# Fitting a minibinder to ribosomal protein uL22

Our target was uL22, a protein of the large ribosomal subunit.

Here is the target sequence: MSKALLRFVRLSPTKARLIARQIQGMNAELAIASLEFTPNKAARVLSKVVASAVANGSLDAKSALIVSCRVDAGPVLRRSIPRAKGRATAIRKPTSHVFVEVAEGKEMKSSKSHKKNQAEGK

And here is the 88-residue minibinder we began with: GPEDVDVDDPDAFEAYLLAQPTAMQQGAQMLLLLNRMARQGRRLSRRLRRIVRRQFRRIRRYGRRAGYSERKVRRHIRVARRIFRLLQ

Modelled complex:
């Protein structure tokens, strides 16, 4: 088991959770390859956190499995922008805490890989 | 989402990919669909193999023009080829 945590990321938890759900249970190398071509900040952040989790455990991404990918809501940053008539508009900037846990697992295999292992005895 | 696509229907598979705006996004979504097929023990039909091979060519052709490094393009294709072989 190996993990990575990135806290206080300027990232919507709702948007990040959509990506986290998609990669839950995936092989780490496959997830990174998919996220690298997904053009949004959540995908870039999650790709880096997955890579960090693999590196922290000195695992090989080809055989690492994403066993947990969670996004918790962090503090919401509040800002004001000037508007007409001396008023200000409040804006909210959400933050997230991103947790990824990986484990040594199986490489990308179909359900037929155990049949190949039996045939190797020849 | 990719979870809702009928991966046994080549028309649904292809329509989902073509709905993505760029060849790179199509490649990203293709990996998610291929992962589902591998987890479910499915195999690629002849038509699905053609769709996937076309996507390999598009990523090689357009990946650097879209601003991705050669290393990222090579990684994507290597990973996609490996799962493609598992599904045959």
């Amino acid at each position: 088991m190996s993990k990575a945590l990135l806290r206080f990321v300027r990232l919507s938890p709702t948007k990040a959770r959509l990506i986290a759900r998609q990669i839950q249970g995936m092989n780490a190398e496959l997830a990174i390859a998919s996220l690298e071509f997904t053009p949004n900040k959540a995908a870039r952040v999650l790709s880096k956190v997955v890579a960090s989790a693999v590196a922290n455990g000195s695992l090989d991404a080809k055989s690492a499995l994403i066993v947990s990918c969670r996004v918790d809501a962090g503090p919401v940053l509040r800002r004001s922008i000037p508007r007409a008539k001396g008023r200000a508009t409040a804006i909210r900037k959400p933050t997230s805490h991103v947790f990824v846990e990986v484990a040594e697992g199986k490489e990308m295999k179909s359900s037929k890989s155990h049949k190949k292992n039996q045939a190797e005895g020849k | 989402g990719p979870e809702d696509v009928d991966v046994d229907d080549p028309d649904a598979f292809e329509a989902y990919l073509l709905a993505q705006p760029t060849a790179m996004q199509q490649g990203a979504q293709m990996l998610l669909l291929l992962n589902r097929m591998a987890r479910q023990g499915r195999r690629l039909s002849r038509r699905l193999r053609r769709i996937v091979r076309r996507q390999f060519r598009r990523i090689r052709r357009y990946g650097r023009r879209a601003g991705y490094s050669e290393r990222k393009v090579r990684r994507h294709i290597r990973v996609a080829r490996r799962i493609f072989r598992l599904l045959q």

The site was a helical stretch of the target, running from Glu29 to Phe37, together with nearby loops. Every structure and every change in binding you will meet here was computed, and none was measured. Each mutant was built on the best design so far, which I'll call the reference, and compared with it.

## 1. H76F

The model said H76F weakened the interface with the target. In the binder's fourth helix, His76 lay against target Phe37, and phenylalanine kept that contact, while binder Arg75 newly reached target Ile32. Pairing two phenyl rings sounds reasonable, and the contacts didn't explain the loss. We kept the starting design.

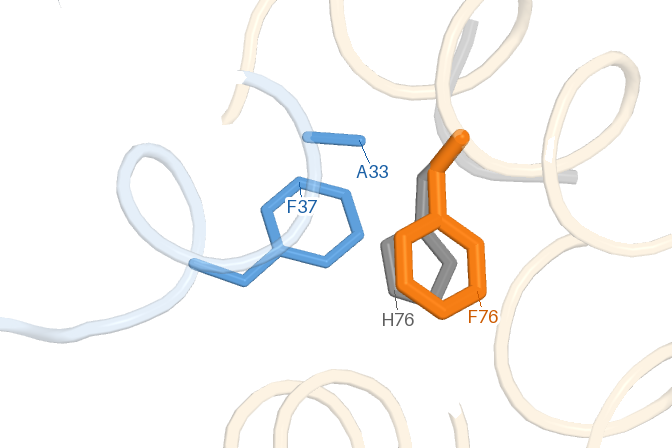
H76F beside target Ala33 and Phe37, with the old side chain in gray, the new one in orange and target residues in blue. Dashes in these pictures mark polar contacts in a single prediction; the text goes by what most predictions agree on, which may be fewer bonds.

## 2. V79I

We tried V79I, and predicted binding dropped sharply. Val79, also in helix 4, nestled against target Glu29, Leu30, Ala33 and Met108. With isoleucine, just one carbon larger, the model could no longer place the binder reliably. That suggested a very close fit, and valine stayed.

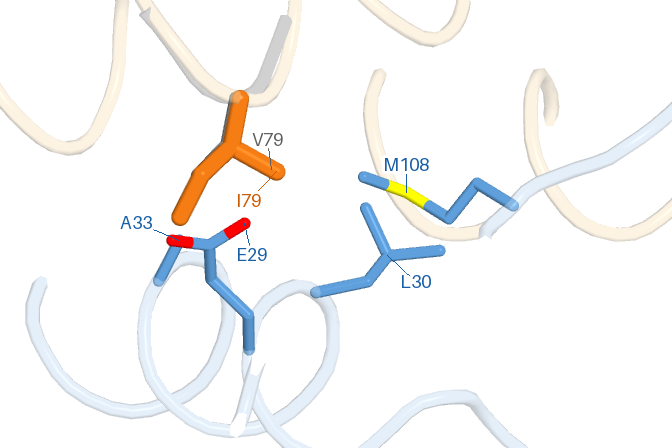
V79I laid onto the earlier design's pose, with target Glu29, Leu30, Ala33 and Met108.

## 3. M24D

Judged against the reference, the M24D mutant's modelled hold was far looser. Met24, in the binder's second helix, rested on target Phe37; with aspartate, no trustworthy complex emerged. A short, charged side chain is presumably a poor substitute for a flexible, greasy one beside an aromatic ring. We discarded the swap.

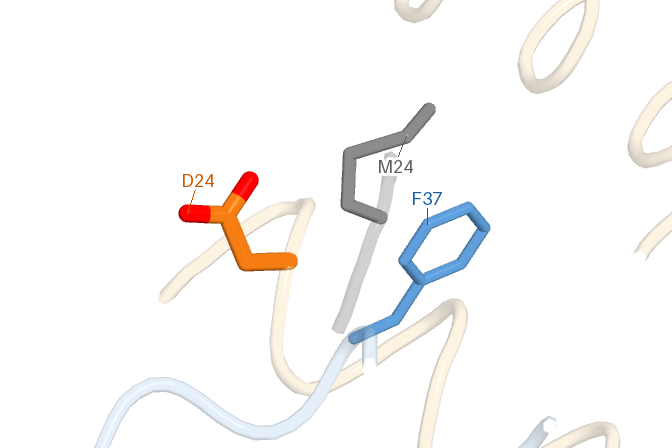
M24D laid onto the earlier design's pose, next to target Phe37.

## 4. V79R

The prediction for V79R placed it far below the reference. You might imagine arginine pairing with target Glu29, but the binding mode became uncertain. As with isoleucine, the likely trouble was extra bulk where valine met Leu30 and Ala33, this time with a charge to bury too. Valine stayed again.

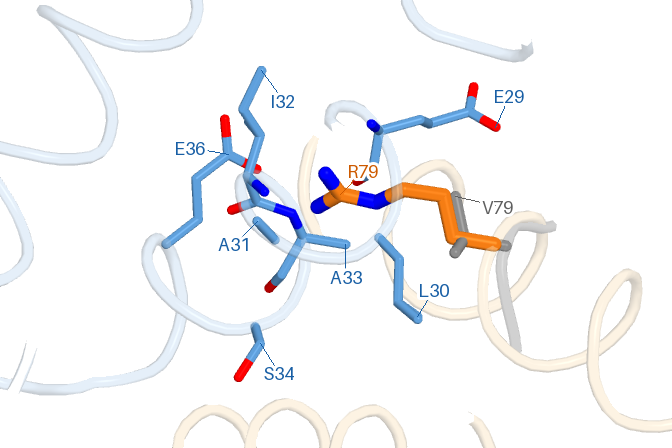
V79R laid onto the earlier design's pose, along target residues Glu29 to Ser34 and Glu36.

## 5. Y68M

With Y68M, the binder's predicted affinity fell steeply. Tyr68 reached from a binder loop to target Phe37, and the methionine version found no convincing position on the target. Being hydrophobic was apparently not enough; tyrosine's ring, its hydroxyl or both may have mattered. The reference stood.

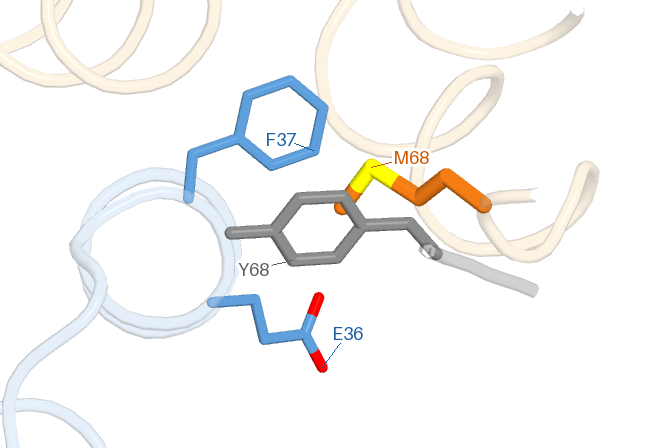
Y68M near target Glu36 and Phe37.

## 6. E3D/L32Q/A38L/R43F

The E3D/L32Q/A38L/R43F swaps compromised predicted affinity. Binder position 3, in a loop, made no lasting contact either way. In helix 2, Gln32 kept leucine's contact with target Met26 and added a hydrogen bond to Ser34, while Leu38 met target Met108 and Ser110, in a region alanine had only grazed. In the next loop, Phe43 still touched target Lys112, without arginine's like charge.

Much of that sounds helpful, so the contacts didn't account for the result, and no single swap could be blamed. None went forward.

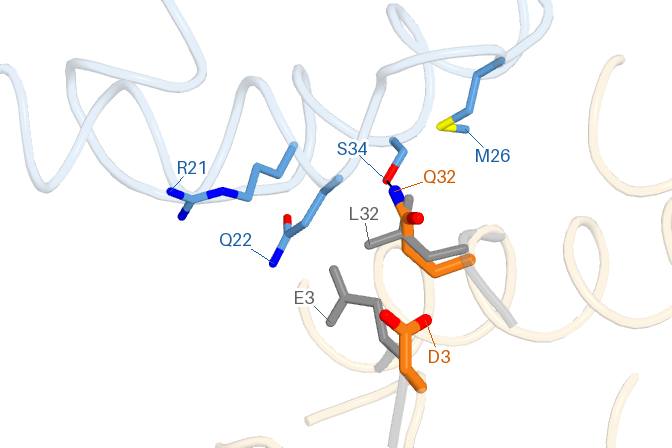
L32Q and E3D, with target Arg21, Gln22, Met26 and Ser34.

## 7. M24S

According to the model, M24S greatly weakened the interface. Where binder Met24 had covered target Phe37, serine left us without a dependable pose. Since serine is neutral, charge alone was unlikely to explain the earlier aspartate result. Both lacked methionine's reach and nonpolar surface, and we kept methionine.

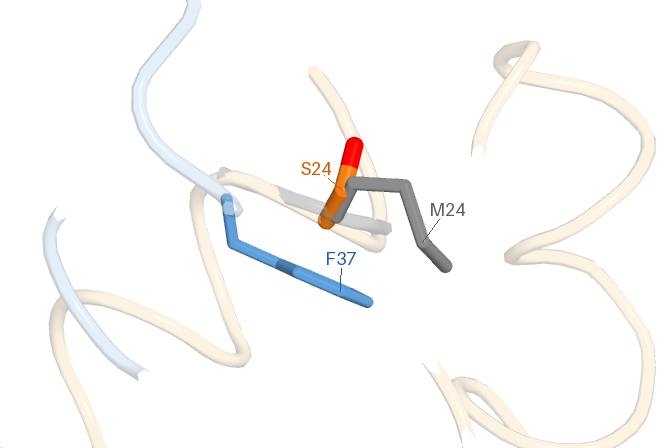
M24S next to target Phe37.

## 8. V73F

Next came V73F, and computed binding dropped a long way. Val73, in helix 4, only brushed target Phe37. A larger ring might have closed that gap, but the docking became unreliable. Perhaps it crowded the interface or the binder's own helices; the contacts couldn't say. We set it aside.

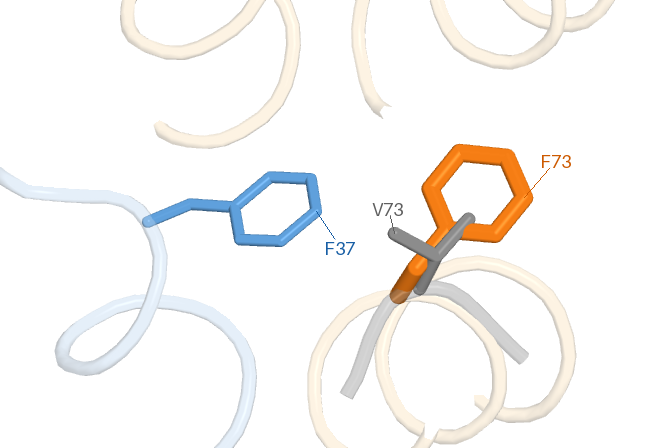
V73F near target Phe37.

## 9. I59K/Y68W/K72A/R82E

The I59K/Y68W/K72A/R82E mutant had a much looser predicted grip than the reference. Binder Ile59, in helix 3, and Tyr68 had both touched target Phe37. In helix 4, Lys72 had lain against target Glu36, and Arg82 had formed a salt bridge with Glu29 while touching Lys62 and Met108.

No credible complex remained. Putting an acid opposite Glu29 could have hurt, as could changing the charge and shape around Phe37, but we couldn't separate these effects. All four swaps were dropped.

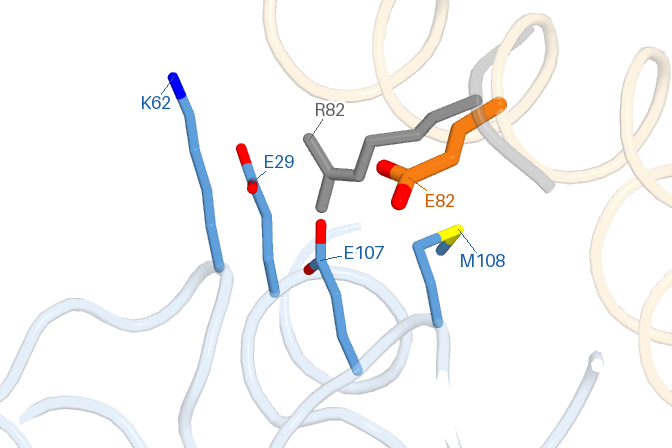
R82E among target Glu29, Lys62, Glu107 and Met108.

## 10. Q25I

Q25I landed well below the reference in predicted binding. Gln25, in helix 2, leaned on target Pro39, and with isoleucine the model lost confidence in the arrangement. Although proline is nonpolar, a side chain that branches near the backbone may have fitted less well than a slender, polar-tipped one. The reference was unchanged.

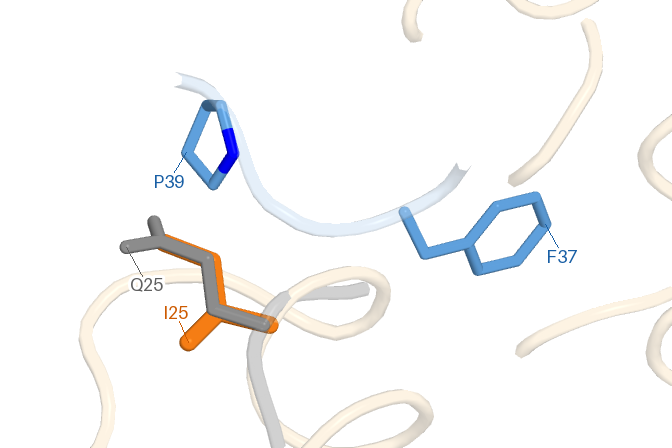
Q25I beside target Phe37 and Pro39.

## 11. L31F

When the binder was modified by L31F, its expected affinity fell heavily. Leu31, in helix 2, fitted against target Leu30, Ala33 and Ser34. Phenylalanine yielded no reliable placement, plausibly because a broad, rigid ring couldn't follow that surface as leucine did. Leucine stayed.

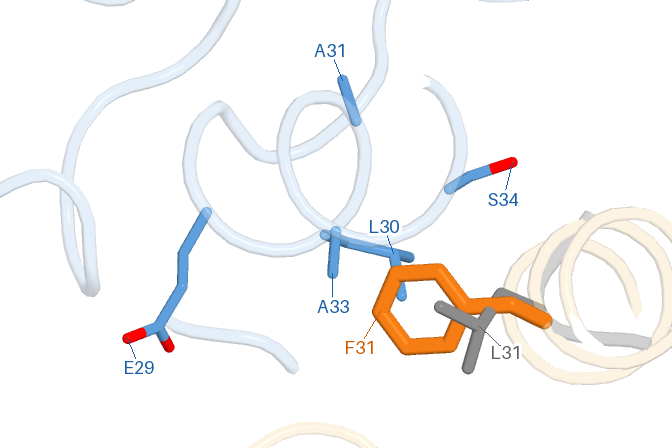
L31F laid onto the earlier design's pose, with target Glu29, Leu30, Ala31, Ala33 and Ser34.

## 12. R75N

The R75N swap severely compromised modelled affinity. From helix 4, Arg75 lay along target Glu36 and formed a salt bridge with it. Asparagine is shorter and neutral, and with it the binder's position became doubtful. Losing the charge pair was the likely cause, so we kept arginine.

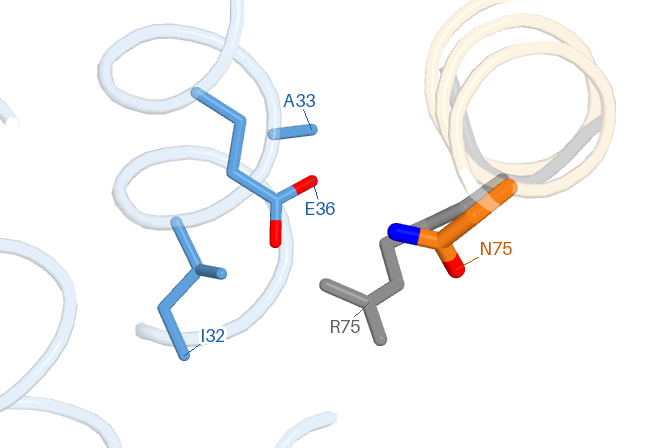
R75N with target Ile32, Ala33 and Glu36.

## 13. L86S

The model said L86S strengthened the interface. Near the end of helix 4, Leu86 had touched target Met108 and Lys109, whereas serine made no persistent contact. Elsewhere, binder Arg43 no longer sat close to the like charge of target Lys112, and binder Lys72 lost its contact with Glu36.

So how could giving up contacts help? Perhaps releasing the target's tail eased that repulsion, though this was only an inference. This mutant became the reference.

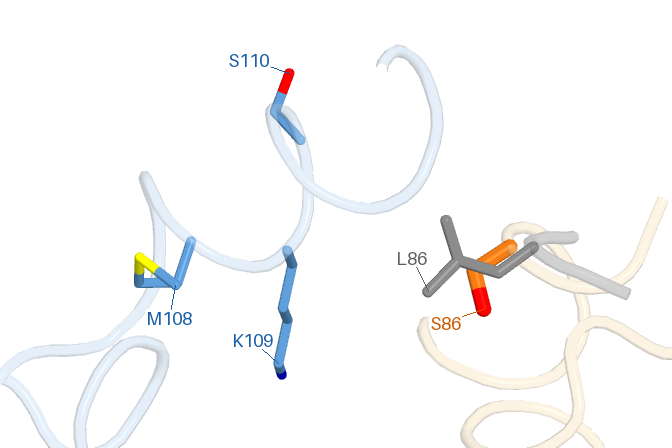
L86S near target Met108, Lys109 and Ser110.

## 14. Q25K/Y68F/R75S/V79A

We tried Q25K/Y68F/R75S/V79A on the new reference, and predicted binding plunged. These binder positions had met, respectively, target Pro39, Phe37, Glu36 and the patch of Glu29, Leu30 and Ala33. The mutant had no well-defined pose. It added a positive charge, removed a hydroxyl, gave up a salt bridge and shrank a close-fitting side chain, and any of these might have contributed. We carried none forward.

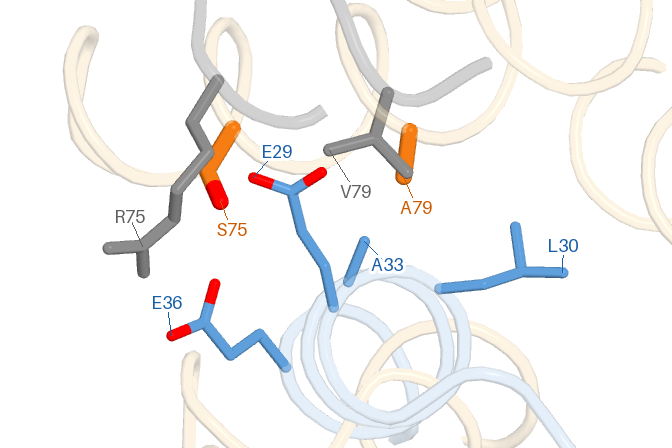
V79A and R75S laid onto the earlier design's pose, with target Glu29, Leu30, Ala33 and Glu36.

## 15. L32I

Compared with the reference, the L32I mutant's computed hold was firmer. By now Leu32, in helix 2, touched target Gln22 and Met26, and isoleucine kept both partners. The pose shifted, though: binder Ile83 picked up target Met108, and binder Ile59 left Phe37. Moving a branch point, with no change in size, may have seated the binder better. We adopted this as the reference.

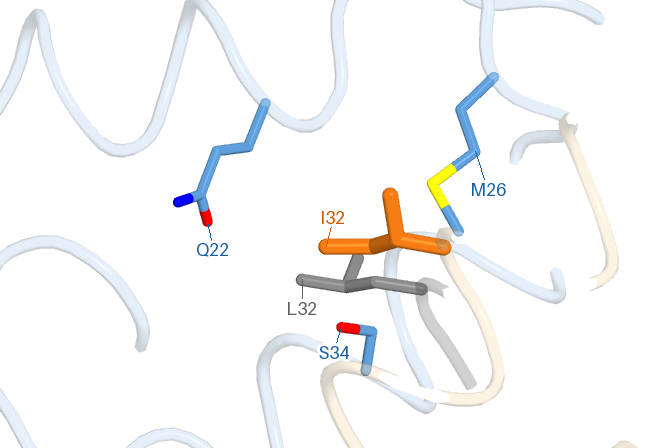
L32I with target Gln22, Met26 and Ser34.

## 16. Q25E/N35D/H76F/I83A

The prediction for Q25E/N35D/H76F/I83A put it above the reference. In helix 2, Glu25 kept glutamine's contact with target Pro39. Asp35 stayed against target Met26 and Leu30 and added a hydrogen bond to the backbone of Asn27, a natural job for a carboxylate. In helix 4, Phe76 touched target Ala33 as well as Phe37, while Ala83 kept Leu30 and let go of Met108. Binder Arg39 lost its hydrogen bond to the backbone of target Gly25.

Remember that H76F alone had lowered predicted binding in the starting design. Here it may have suited the shifted pose, or the other swaps may have outweighed its cost. Credit belonged to the set, which became the reference.

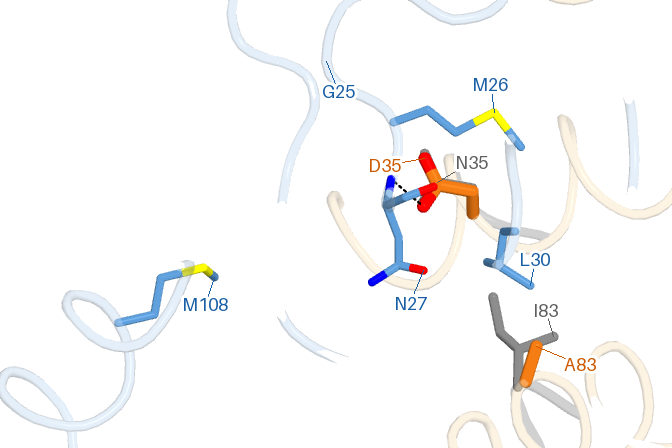
N35D and I83A with target Gly25, Met26, Asn27, Leu30 and Met108.

## 17. L31V

With L31V, modelled affinity fell substantially. Valine still touched target Leu30 and Ser34 but no longer reached Ala33. Binder Ala28 lost its backbone hydrogen bond to Ser34, and Asp35 lost its bond to the Asn27 backbone. Binder Ile32 gained a contact with Ser34, and Lys72 a salt bridge with Glu36, but these evidently didn't compensate. Taken with the phenylalanine result, this suggested that leucine's particular size and shape set the fit. We kept the reference.

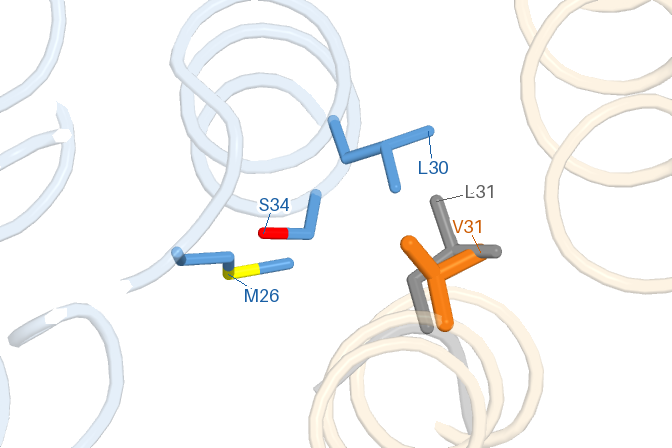
L31V, with the old binder laid onto the new pose, beside target Met26, Leu30 and Ser34.

## What the target wanted

The best design was mutant 16, carrying Q25E/L32I/N35D/H76F/I83A/L86S. Its predicted binding was far better than that of the starting design, and its interface was modelled with confidence.

Here is its sequence: GPEDVDVDDPDAFEAYLLAQPTAMEQGAQMLILLDRMARQGRRLSRRLRRIVRRQFRRIRRYGRRAGYSERKVRRFIRVARRAFRSLQ

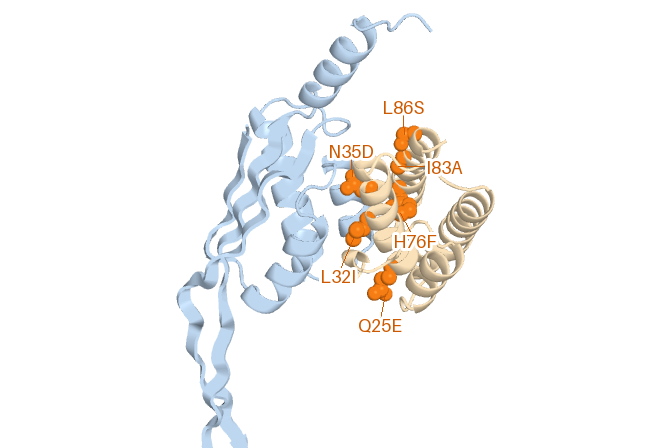
The final complex, with the target in pale blue, the binder in pale orange and the side chains that differ from the start as orange spheres.

So what should you take away? The predictions favored a closely fitted nonpolar center, with binder Leu31 and Val79 against target Leu30 and Ala33. Around target Phe37 they favored the long, greasy Met24 and the aromatic Tyr68. Ala28 and Phe76 completed that cover, although Phe76 was accepted only alongside other swaps.

Toward target Gln22 and Met26, isoleucine was preferred to leucine at binder position 32. Opposite target Glu36, the model favored the long, positive Arg75, and binder Arg82 made a similar pairing with Glu29, though it was never tested alone. The best design also had an unbranched, polar Glu25 by target Pro39, Asp35 bonding to the Asn27 backbone, and a small Ala83 by Leu30, all introduced together. At binder position 86, serine was favored over a leucine that touched the target's tail.

The predictions argued against resizing Leu31, enlarging Val79 or Val73, and putting short polar residues at binder positions 24 or 75. They also disfavored isoleucine at 25 and methionine at 68. Above all, they favored preserving the fit along the target's helix over simply adding contacts.